A nanobody against a luciferase domain-containing protein

The surface this nanobody covers consists mainly of a helix near the end of the target sequence and the tail that follows it, bordered by another helix and nearby loops. The target is a luciferase domain-containing protein from Limnohabitans planktonicus. All structures and binding outcomes here are computed rather than measured.

The target sequence is: MHKLKQFLPQKIYLPHTMKLSDKGPIKPPPTMPGLLGDLVETIQKWPGVISATHWDLYRPSVADGADFYIGDNEIGHIHFDGEAHVATDAQISQSFIEQGKAQPFRYRADPTYRHWTQVKITNPTHCENTLALFRANYERLTVLARPVTC

The starting nanobody is: QVQLQESGGGLVQAGGSLKLSCTASGLTGDNYVLGWFRQIARKKREFVASIGGVSGFTNYLDSVKGRFIISRDDAKNTLYLQMNSLKPEDTAVYYCAALVPTYDLGGFTGWDYWGQGTQVTVSS

The predicted pose of the binder on its target:
Amino acid sequence: MHKLKQFLPQKIYLPHTMKLSDKGPIKPPPTMPGLLGDLVETIQKWPGVISATHWDLYRPSVADGADFYIGDNEIGHIHFDGEAHVATDAQISQSFIEQGKAQPFRYRADPTYRHWTQVKITNPTHCENTLALFRANYERLTVLARPVTC
Amino acid sequence: QVQLQESGGGLVQAGGSLKLSCTASGLTGDNYVLGWFRQIARKKREFVASIGGVSGFTNYLDSVKGRFIISRDDAKNTLYLQMNSLKPEDTAVYYCAALVPTYDLGGFTGWDYWGQGTQVTVSS
């Protein structure tokens, strides 16, 4: 998926998300029906969130969901099939996994995704867990975007 | 409109405990990230702890992890910092602060609202 990052030297190998502009054309996110639509629309209204089409891994001109960003940092993305992938740090990841509210992201073998989490959304409880997970990461990234004044 | 006021500072012996409070007025809802910073004499202001407004997630300066506990009571619009196992190097002016979660490409730095500070002095 992010093949170029696999060639970076280890000493500068810090986990970070791919910029939205590097994923493909920036287009309005698709609408989604039902519980997914309500979830996506809620996140899209958070101040500073940029949401765009999430492209299919193997067919880069095919929409596969919605991306959510704060500046150059991905919060996460939600696929049409209800898979939510969240670019969490170690603390948020461990907390939600320990509570049984999220799972480790399936591609964590890649150091870029080492602390990412996932939720397969099939019911309202999964929506609540996903919303809480996205909110935790959103708040973290807004703090990181506002460094301490000297 | 938003005003933050710290209290609970004072003098305490090393190994002791102190609980700081920060009352907020003008906050609308629980959207704000709240935090504590400190300024040791002749040093830059440094982050101590934060707690997410909606998420409730906490973050701590490494040197205070396990000793300090941040919490909030939204019904009272009050932020707390329970400081345990205090050391002389914790001596500082402690500030509470609030951050509106958002992103601004204009390059704003620092947090949006600040209290006036409360002195904590830890004696040997």

Numbering runs sequentially along each chain, without an antibody scheme. At the start, the binder's CDR2 loop meets target E139 and the helix around Q91, while CDR3 reaches from target P47 to the tail at R146. Each candidate is made from, and compared with, the best design so far, called the parent sequence.

The first candidate combines N31L and L99W. Binder N31, in CDR1, grazes target R135 and E139, while L99, in CDR3, rests against target V143 and R146. The pair is predicted to be a large loss for binding. No reliable pose emerges, so the new contacts are unknown. Tryptophan may be too bulky for the leucine's space, but either substitution could be responsible.

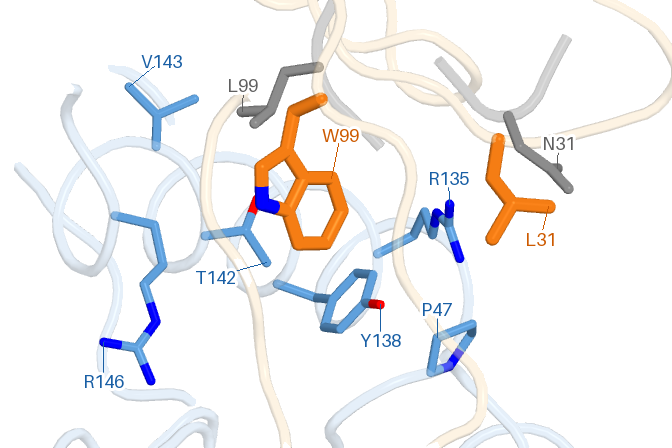
Binder L99W and N31L near target R135, V143 and R146, with old side chains gray, new ones orange and target residues blue. Only one of the repeated predictions is pictured each time, with dashes for its possible hydrogen bonds; the text goes by what most predictions agree on, which may be fewer bonds.

Next come V54R in CDR2 and T102S in CDR3. The valine lies against target R135 and hydrogen-bonds through its backbone to E139, and the threonine touches target P47. Relative to the parent sequence, these substitutions are expected to be very detrimental to binding. The binder cannot be placed with confidence, though repulsion between the new arginine and target R135 is a plausible cause.

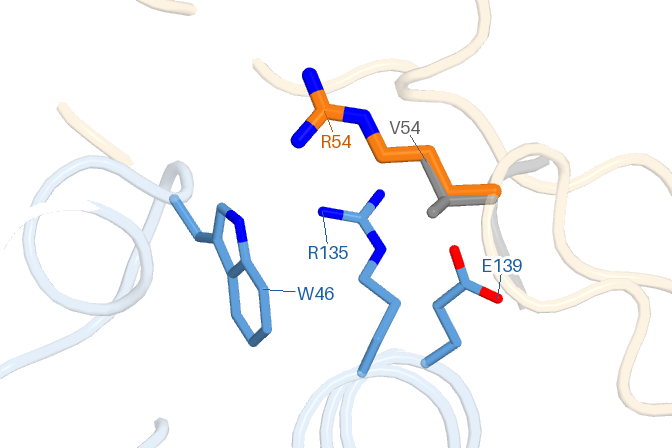
Binder V54R beside target W46, R135 and E139.

G52S changes a CDR2 glycine at the edge of target E139, and its partner D112W replaces a CDR3 aspartate that forms a salt bridge with target R146. Modelled against the target, this variant shows a large loss in affinity. Its pose is uncertain. Tryptophan cannot supply the negative charge, which may explain the loss, although the serine could also contribute.

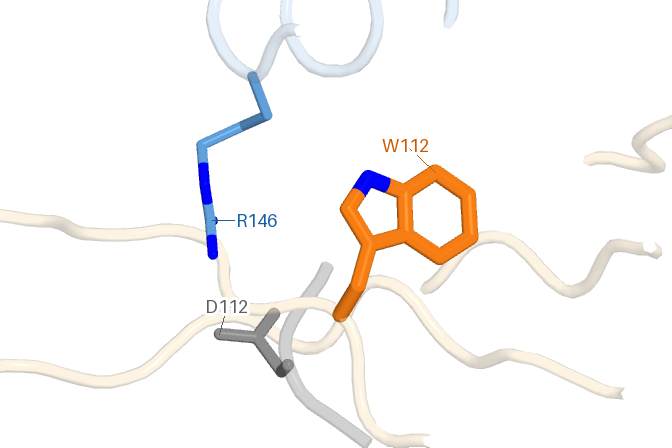
Binder D112W and target R146, with the variant laid onto the earlier design's pose.

Another candidate pairs F57I with T102S. The CDR2 phenylalanine spreads across target Q91, I92, S95, F96 and A136, and the threonine meets target P47. Predicted binding after these substitutions is weaker, with no dependable pose. Isoleucine may cover the helical surface less well than a flat ring does, but its effect is not isolated.

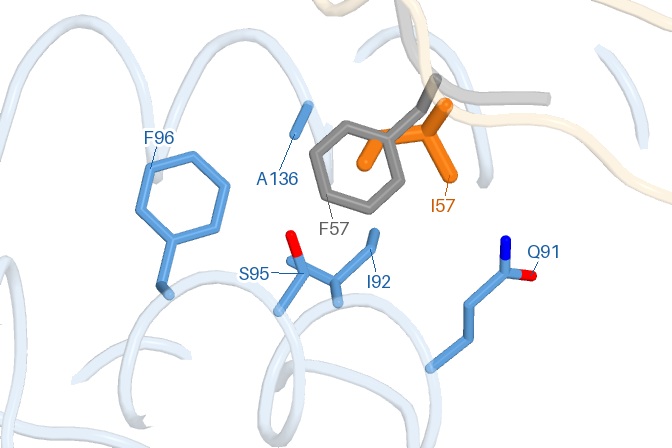
Binder F57I among target Q91, I92, S95, F96 and A136.

T58N alone alters a CDR2 residue whose backbone hydrogen-bonds to target Q91. When it is modelled, the complex is destabilized and its geometry is unresolved. Asparagine has the same backbone groups as threonine, so the known contact does not explain the result.

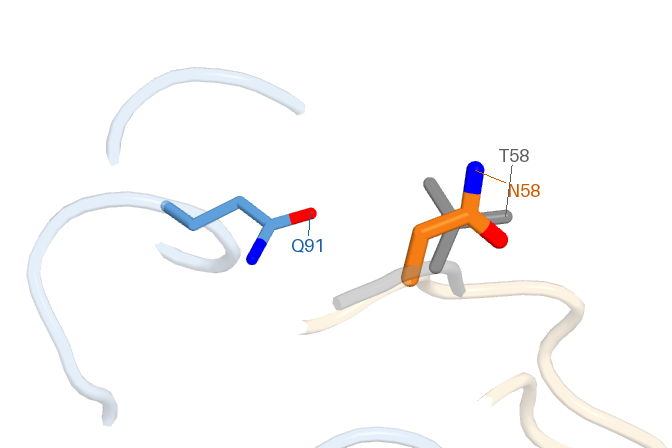
Binder T58N beside target Q91.

G53R and V54N change neighbours in CDR2. Both original residues offer backbone hydrogen bonds to target E139, and the valine also leans on target R135. Together they are a large predicted loss for binding, and no trustworthy pose results. Arginine might seem suited to a nearby glutamate, but glycine allows unusual backbone angles, and replacing it may distort the turn around that charge.

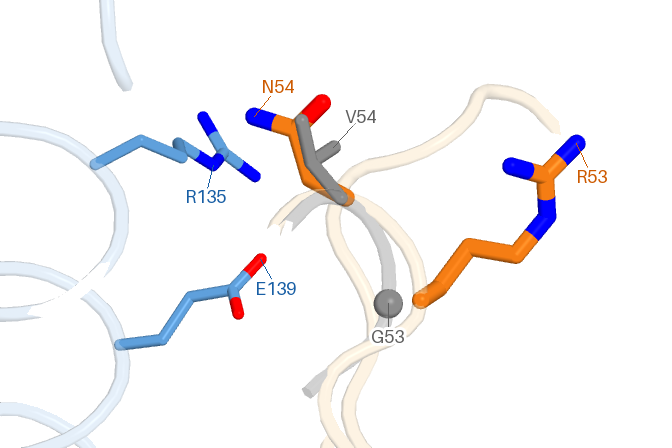
Binder G53R and V54N near target R135 and E139, with the variant laid onto the earlier design's pose.

Y103D and T109P both lie in CDR3. The tyrosine sits against target I70, G71 and A145, while the threonine skims target P147 and T149. The pair is predicted to be beneficial for binding, and both substitutions enter the parent sequence. Binder D103 takes up a different site, touching target P47 and hydrogen-bonding to the backbone of G48, while binder P109 remains peripheral. Binder T102 trades its contact with target P47 for a backbone bond to G48, binder L99 reaches target T142, and binder P101 loses its backbone bond to target Y138. The loop appears to resettle, perhaps stiffened by the new proline, and neither substitution can take sole credit.

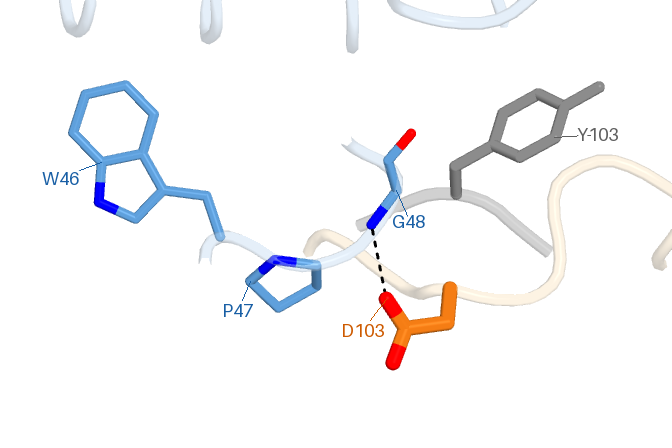
Binder Y103D near target W46, P47 and G48, with the old binder laid onto the new pose.

V33I enlarges a CDR1 valine lying against target E139 and V143, while D103M replaces the aspartate at target P47 and G48. This variant shows essentially no change in computed affinity and is not kept. The isoleucine retains the valine's partners, the methionine finds no lasting contact, and binder R45 picks up target C150. The aspartate's hydrogen bond therefore seems dispensable, unless the other changes compensate for it.

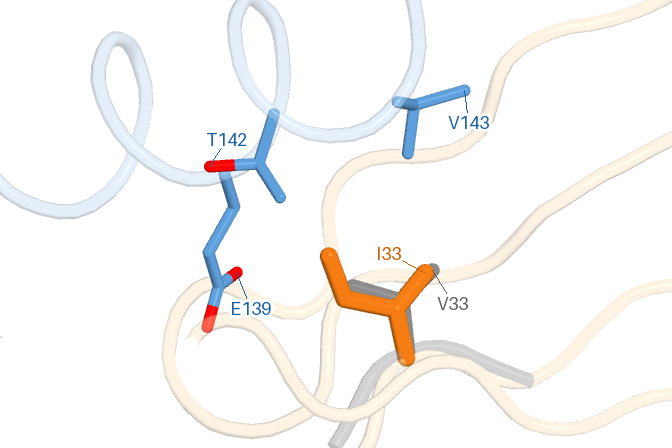
Binder V33I near target E139, T142 and V143, with the old binder laid onto the new pose.

P101I replaces a CDR3 proline resting on target Y138 and T142. Predicted binding after this substitution is stronger, and it is carried forward. Isoleucine meets the same residues, while binder D30 and N31 now hydrogen-bond to target R135, and N31 also touches target P47. Some contacts made by binder V33, L99 and T102 disappear. A branched hydrocarbon plausibly suits this helix face, and freeing the backbone from proline may help CDR1 approach.

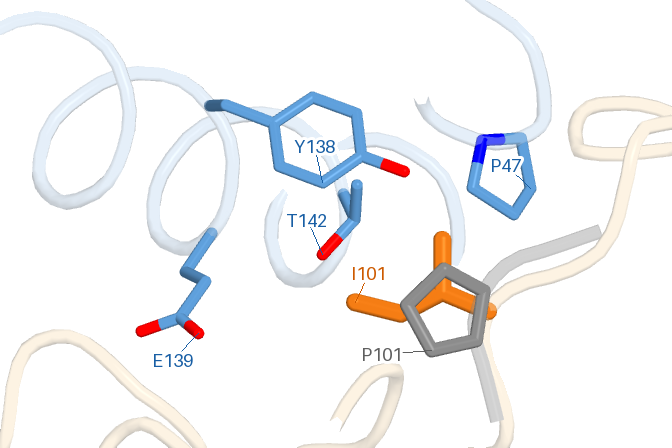
Binder P101I among target P47, Y138, E139 and T142.

The next candidate carries G29S and L105W. The CDR1 glycine has no persistent target contact, whereas the CDR3 leucine touches target G48, I70 and T142. The pair is a predicted gain for binding, and both join the parent sequence. The tryptophan covers target I70, G71 and A145, the patch once occupied by binder Y103, and its backbone hydrogen-bonds to target R146. The serine stays out of contact. The broad ring is thus the likelier cause, though it is not tested alone.

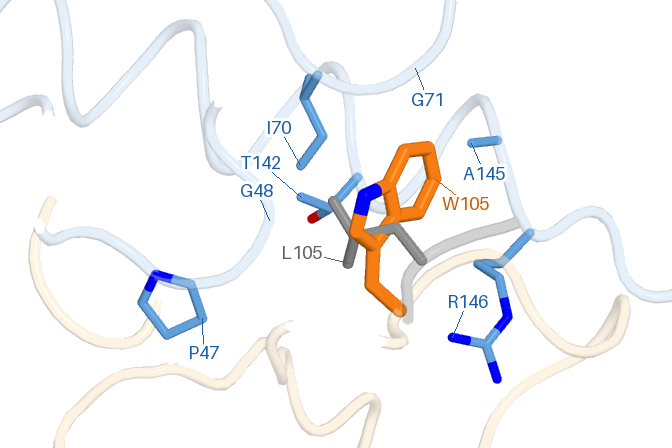
Binder L105W among target G48, I70, G71, T142, A145 and R146.

F57I and D112W now appear together. The phenylalanine contacts target I92, S95 and A136, and the aspartate pairs with target R146. The combination is expected to be strongly detrimental to binding. The binder shifts, with I57 meeting target F96 and A136. Binder W112 lies on target V143 and V148 and hydrogen-bonds to the backbone of R146. These contacts apparently cannot replace the original ring packing and charge pairing.

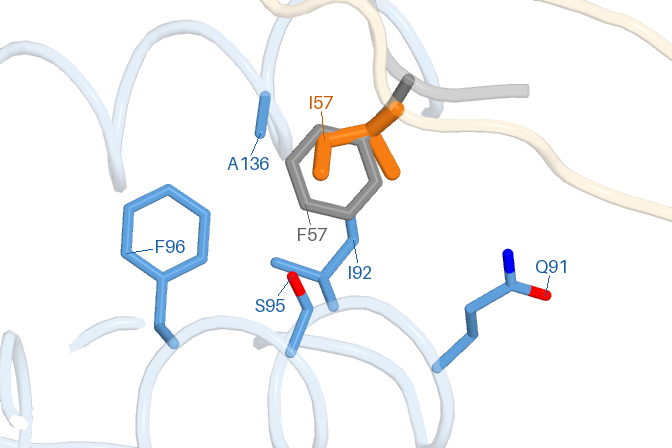
Binder F57I with target I92, S95, F96 and A136.

D103Y and W105N replace the aspartate bonded to target G48 and the tryptophan covering target I70, G71 and A145. Modelled against the target, this variant shows a loss in affinity. The tyrosine touches target P47, while the asparagine keeps only target I70 and loses the backbone bond to R146. A small polar side chain probably leaves this nonpolar patch poorly covered, and the tyrosine does not move back to fill it.

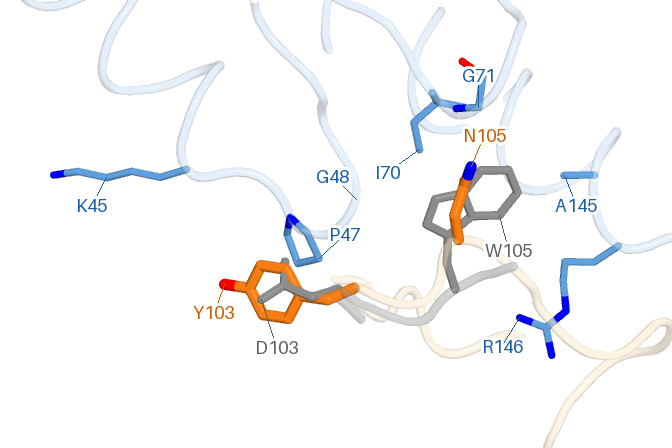
Binder W105N and D103Y near target P47, G48, I70, G71 and A145.

N59D puts a charge on a CDR2 residue that brushes target Q91, and I101L rearranges the side chain on target Y138 and T142. When the pair is modelled, the complex is greatly destabilized. Leucine keeps the same partners, the aspartate makes no stable contact, and binder R45 loses a backbone bond to target C150. These modest changes hardly explain so large an effect, and either side-chain shape or the added charge could matter.

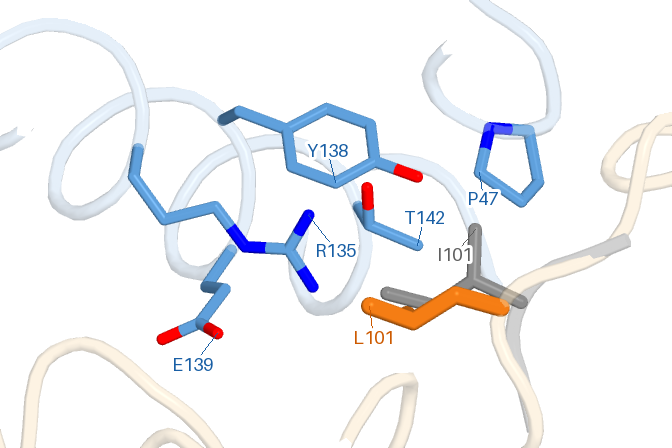
Binder I101L among target P47, R135, Y138, E139 and T142.

I101F and D103Y put aromatic rings in place of the isoleucine on target Y138 and T142 and the aspartate at target G48. Computed binding afterwards is much weaker. The phenylalanine additionally reaches target P47, R135 and E139, but the tyrosine only grazes P47. The binder moves, and its L99 leaves target V143. The larger rings may push the surfaces out of register, so wider contact at one position need not mean a better fit.

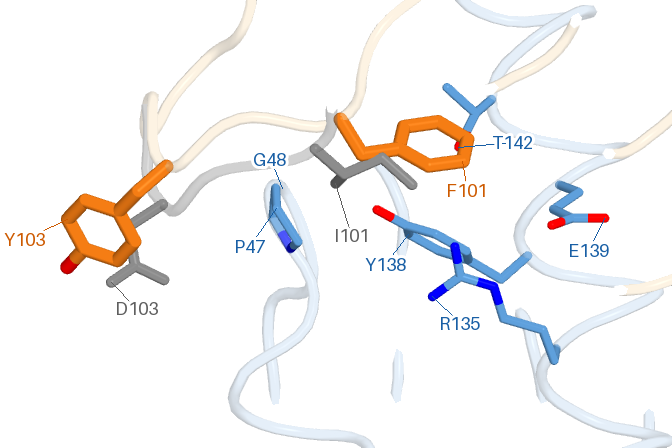
Binder I101F and D103Y near target P47, G48, Y138 and T142.

W111D replaces a CDR3 tryptophan lying on target V143 and V148. It is a large predicted loss for binding. The aspartate has no lasting partner, and binder F37 and L99 lose their hold on the same valines, despite new backbone bonds elsewhere. The tryptophan probably organizes a hydrophobic cluster that a small charged group cannot sustain.

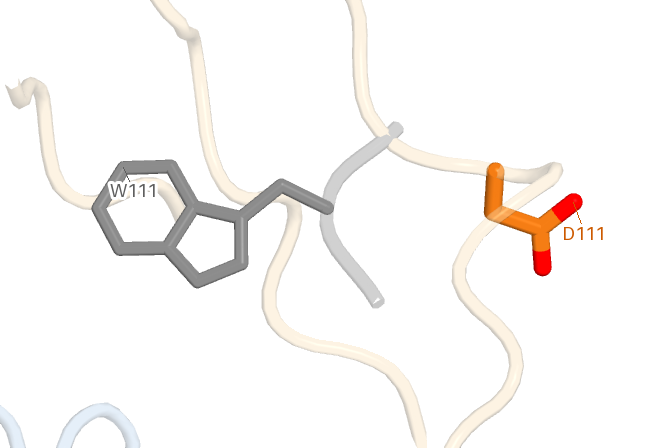
Binder W111D, with the old binder laid onto the new pose and no target residue close enough to draw.

F108Q changes a CDR3 residue whose backbone hydrogen-bonds to target R146. It is expected to be roughly neutral for binding, and the parent sequence stays unchanged. Glutamine preserves that bond, although the backbone link between binder R45 and target C150 is lost. The tolerance plausibly arises because the ring itself contributes little to the interface.

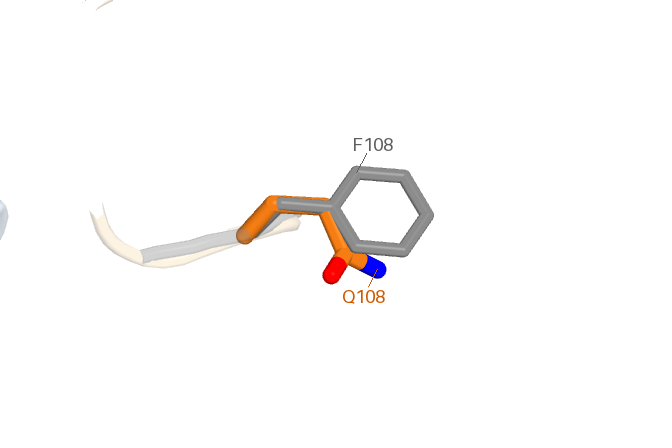
Binder F108Q, with no target residue near enough to be shown.

T102M and G110S are both CDR3 substitutions. The threonine lightly touches target P47 and G48, while the glycine's backbone hydrogen-bonds to target R146 and P147. This variant shows a large loss in predicted affinity. The pose changes, the serine disengages, and the methionine merely skims target P47. Even a small side chain at binder position 110 may prevent close approach to the tail, though a methionine effect cannot be excluded.

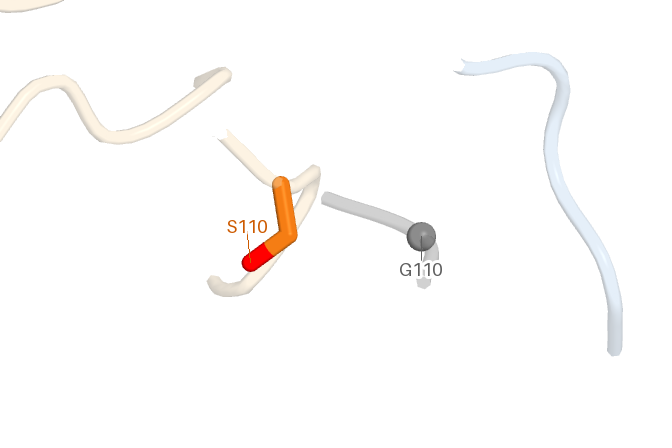
Binder G110S, with the old binder laid onto the new pose and no target residue within drawing range.

I101P and W105L restore starting residues in place of the isoleucine on target Y138 and T142 and the tryptophan on target I70, G71 and A145. Predicted binding after these reversions is much weaker. Proline keeps the local contacts, but binder N31 lets go of target P47 and R135, and binder W111 leaves target V148. The leucine holds only target I70. This fits the idea that the replaced residues support contacts beyond their own.

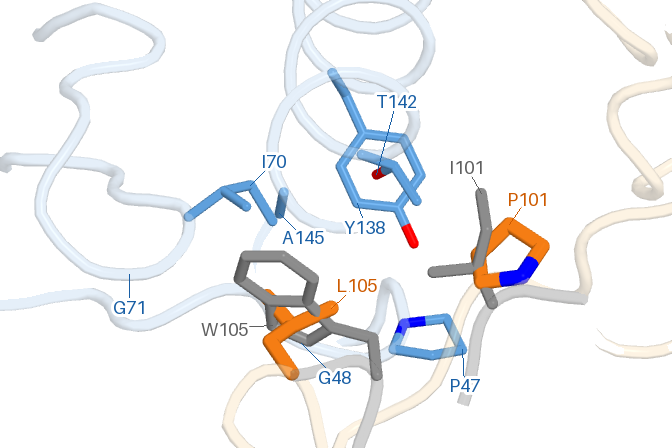
Binder W105L and I101P near target I70, G71, Y138, T142 and A145.

The best design overall carries G29S, P101I, Y103D, L105W and T109P. It has a confidently modelled interface and is predicted to bind far better than the start.

Its sequence is: QVQLQESGGGLVQAGGSLKLSCTASGLTSDNYVLGWFRQIARKKREFVASIGGVSGFTNYLDSVKGRFIISRDDAKNTLYLQMNSLKPEDTAVYYCAALVITDDWGGFPGWDYWGQGTQVTVSS

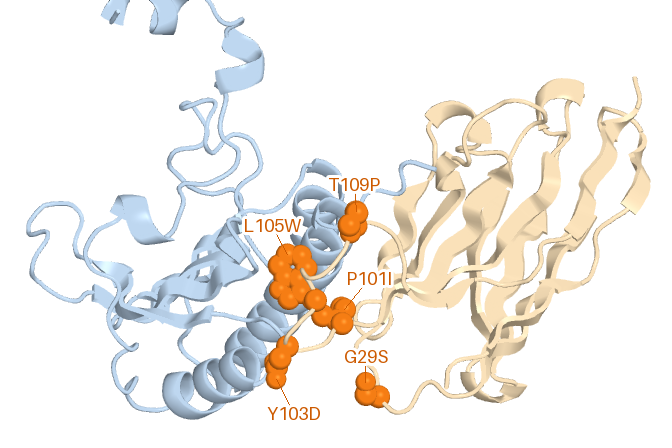
The whole final complex, with the target pale blue, the binder pale orange and side chains that differ from the start as orange spheres.

For this target, the predictions favor a CDR3 with well-fitted hydrophobic side chains: isoleucine at 101 against target Y138 and T142, tryptophan at 105 over target I70, G71 and A145, and tryptophan at 111 on target V143 and V148. Single substitutions support the choices at 101 and 111, while the evidence at 105 comes from pairs. The predictions also favor keeping binder G110 and D112 beside target R146, the G53 to S55 turn around target E139, and F57 and T58 along the neighbouring helix, although most of that evidence is paired too.

Binder position 108 appears to tolerate glutamine, and V33I with D103M makes little predicted difference. The models disfavor aspartate at 111 and asparagine at 58. With less certainty about individual causes, they also argue against extra bulk at 99, 101 or 110, a smaller side chain at 57 or 105, a positive charge facing target R135, and giving up the salt bridge to target R146.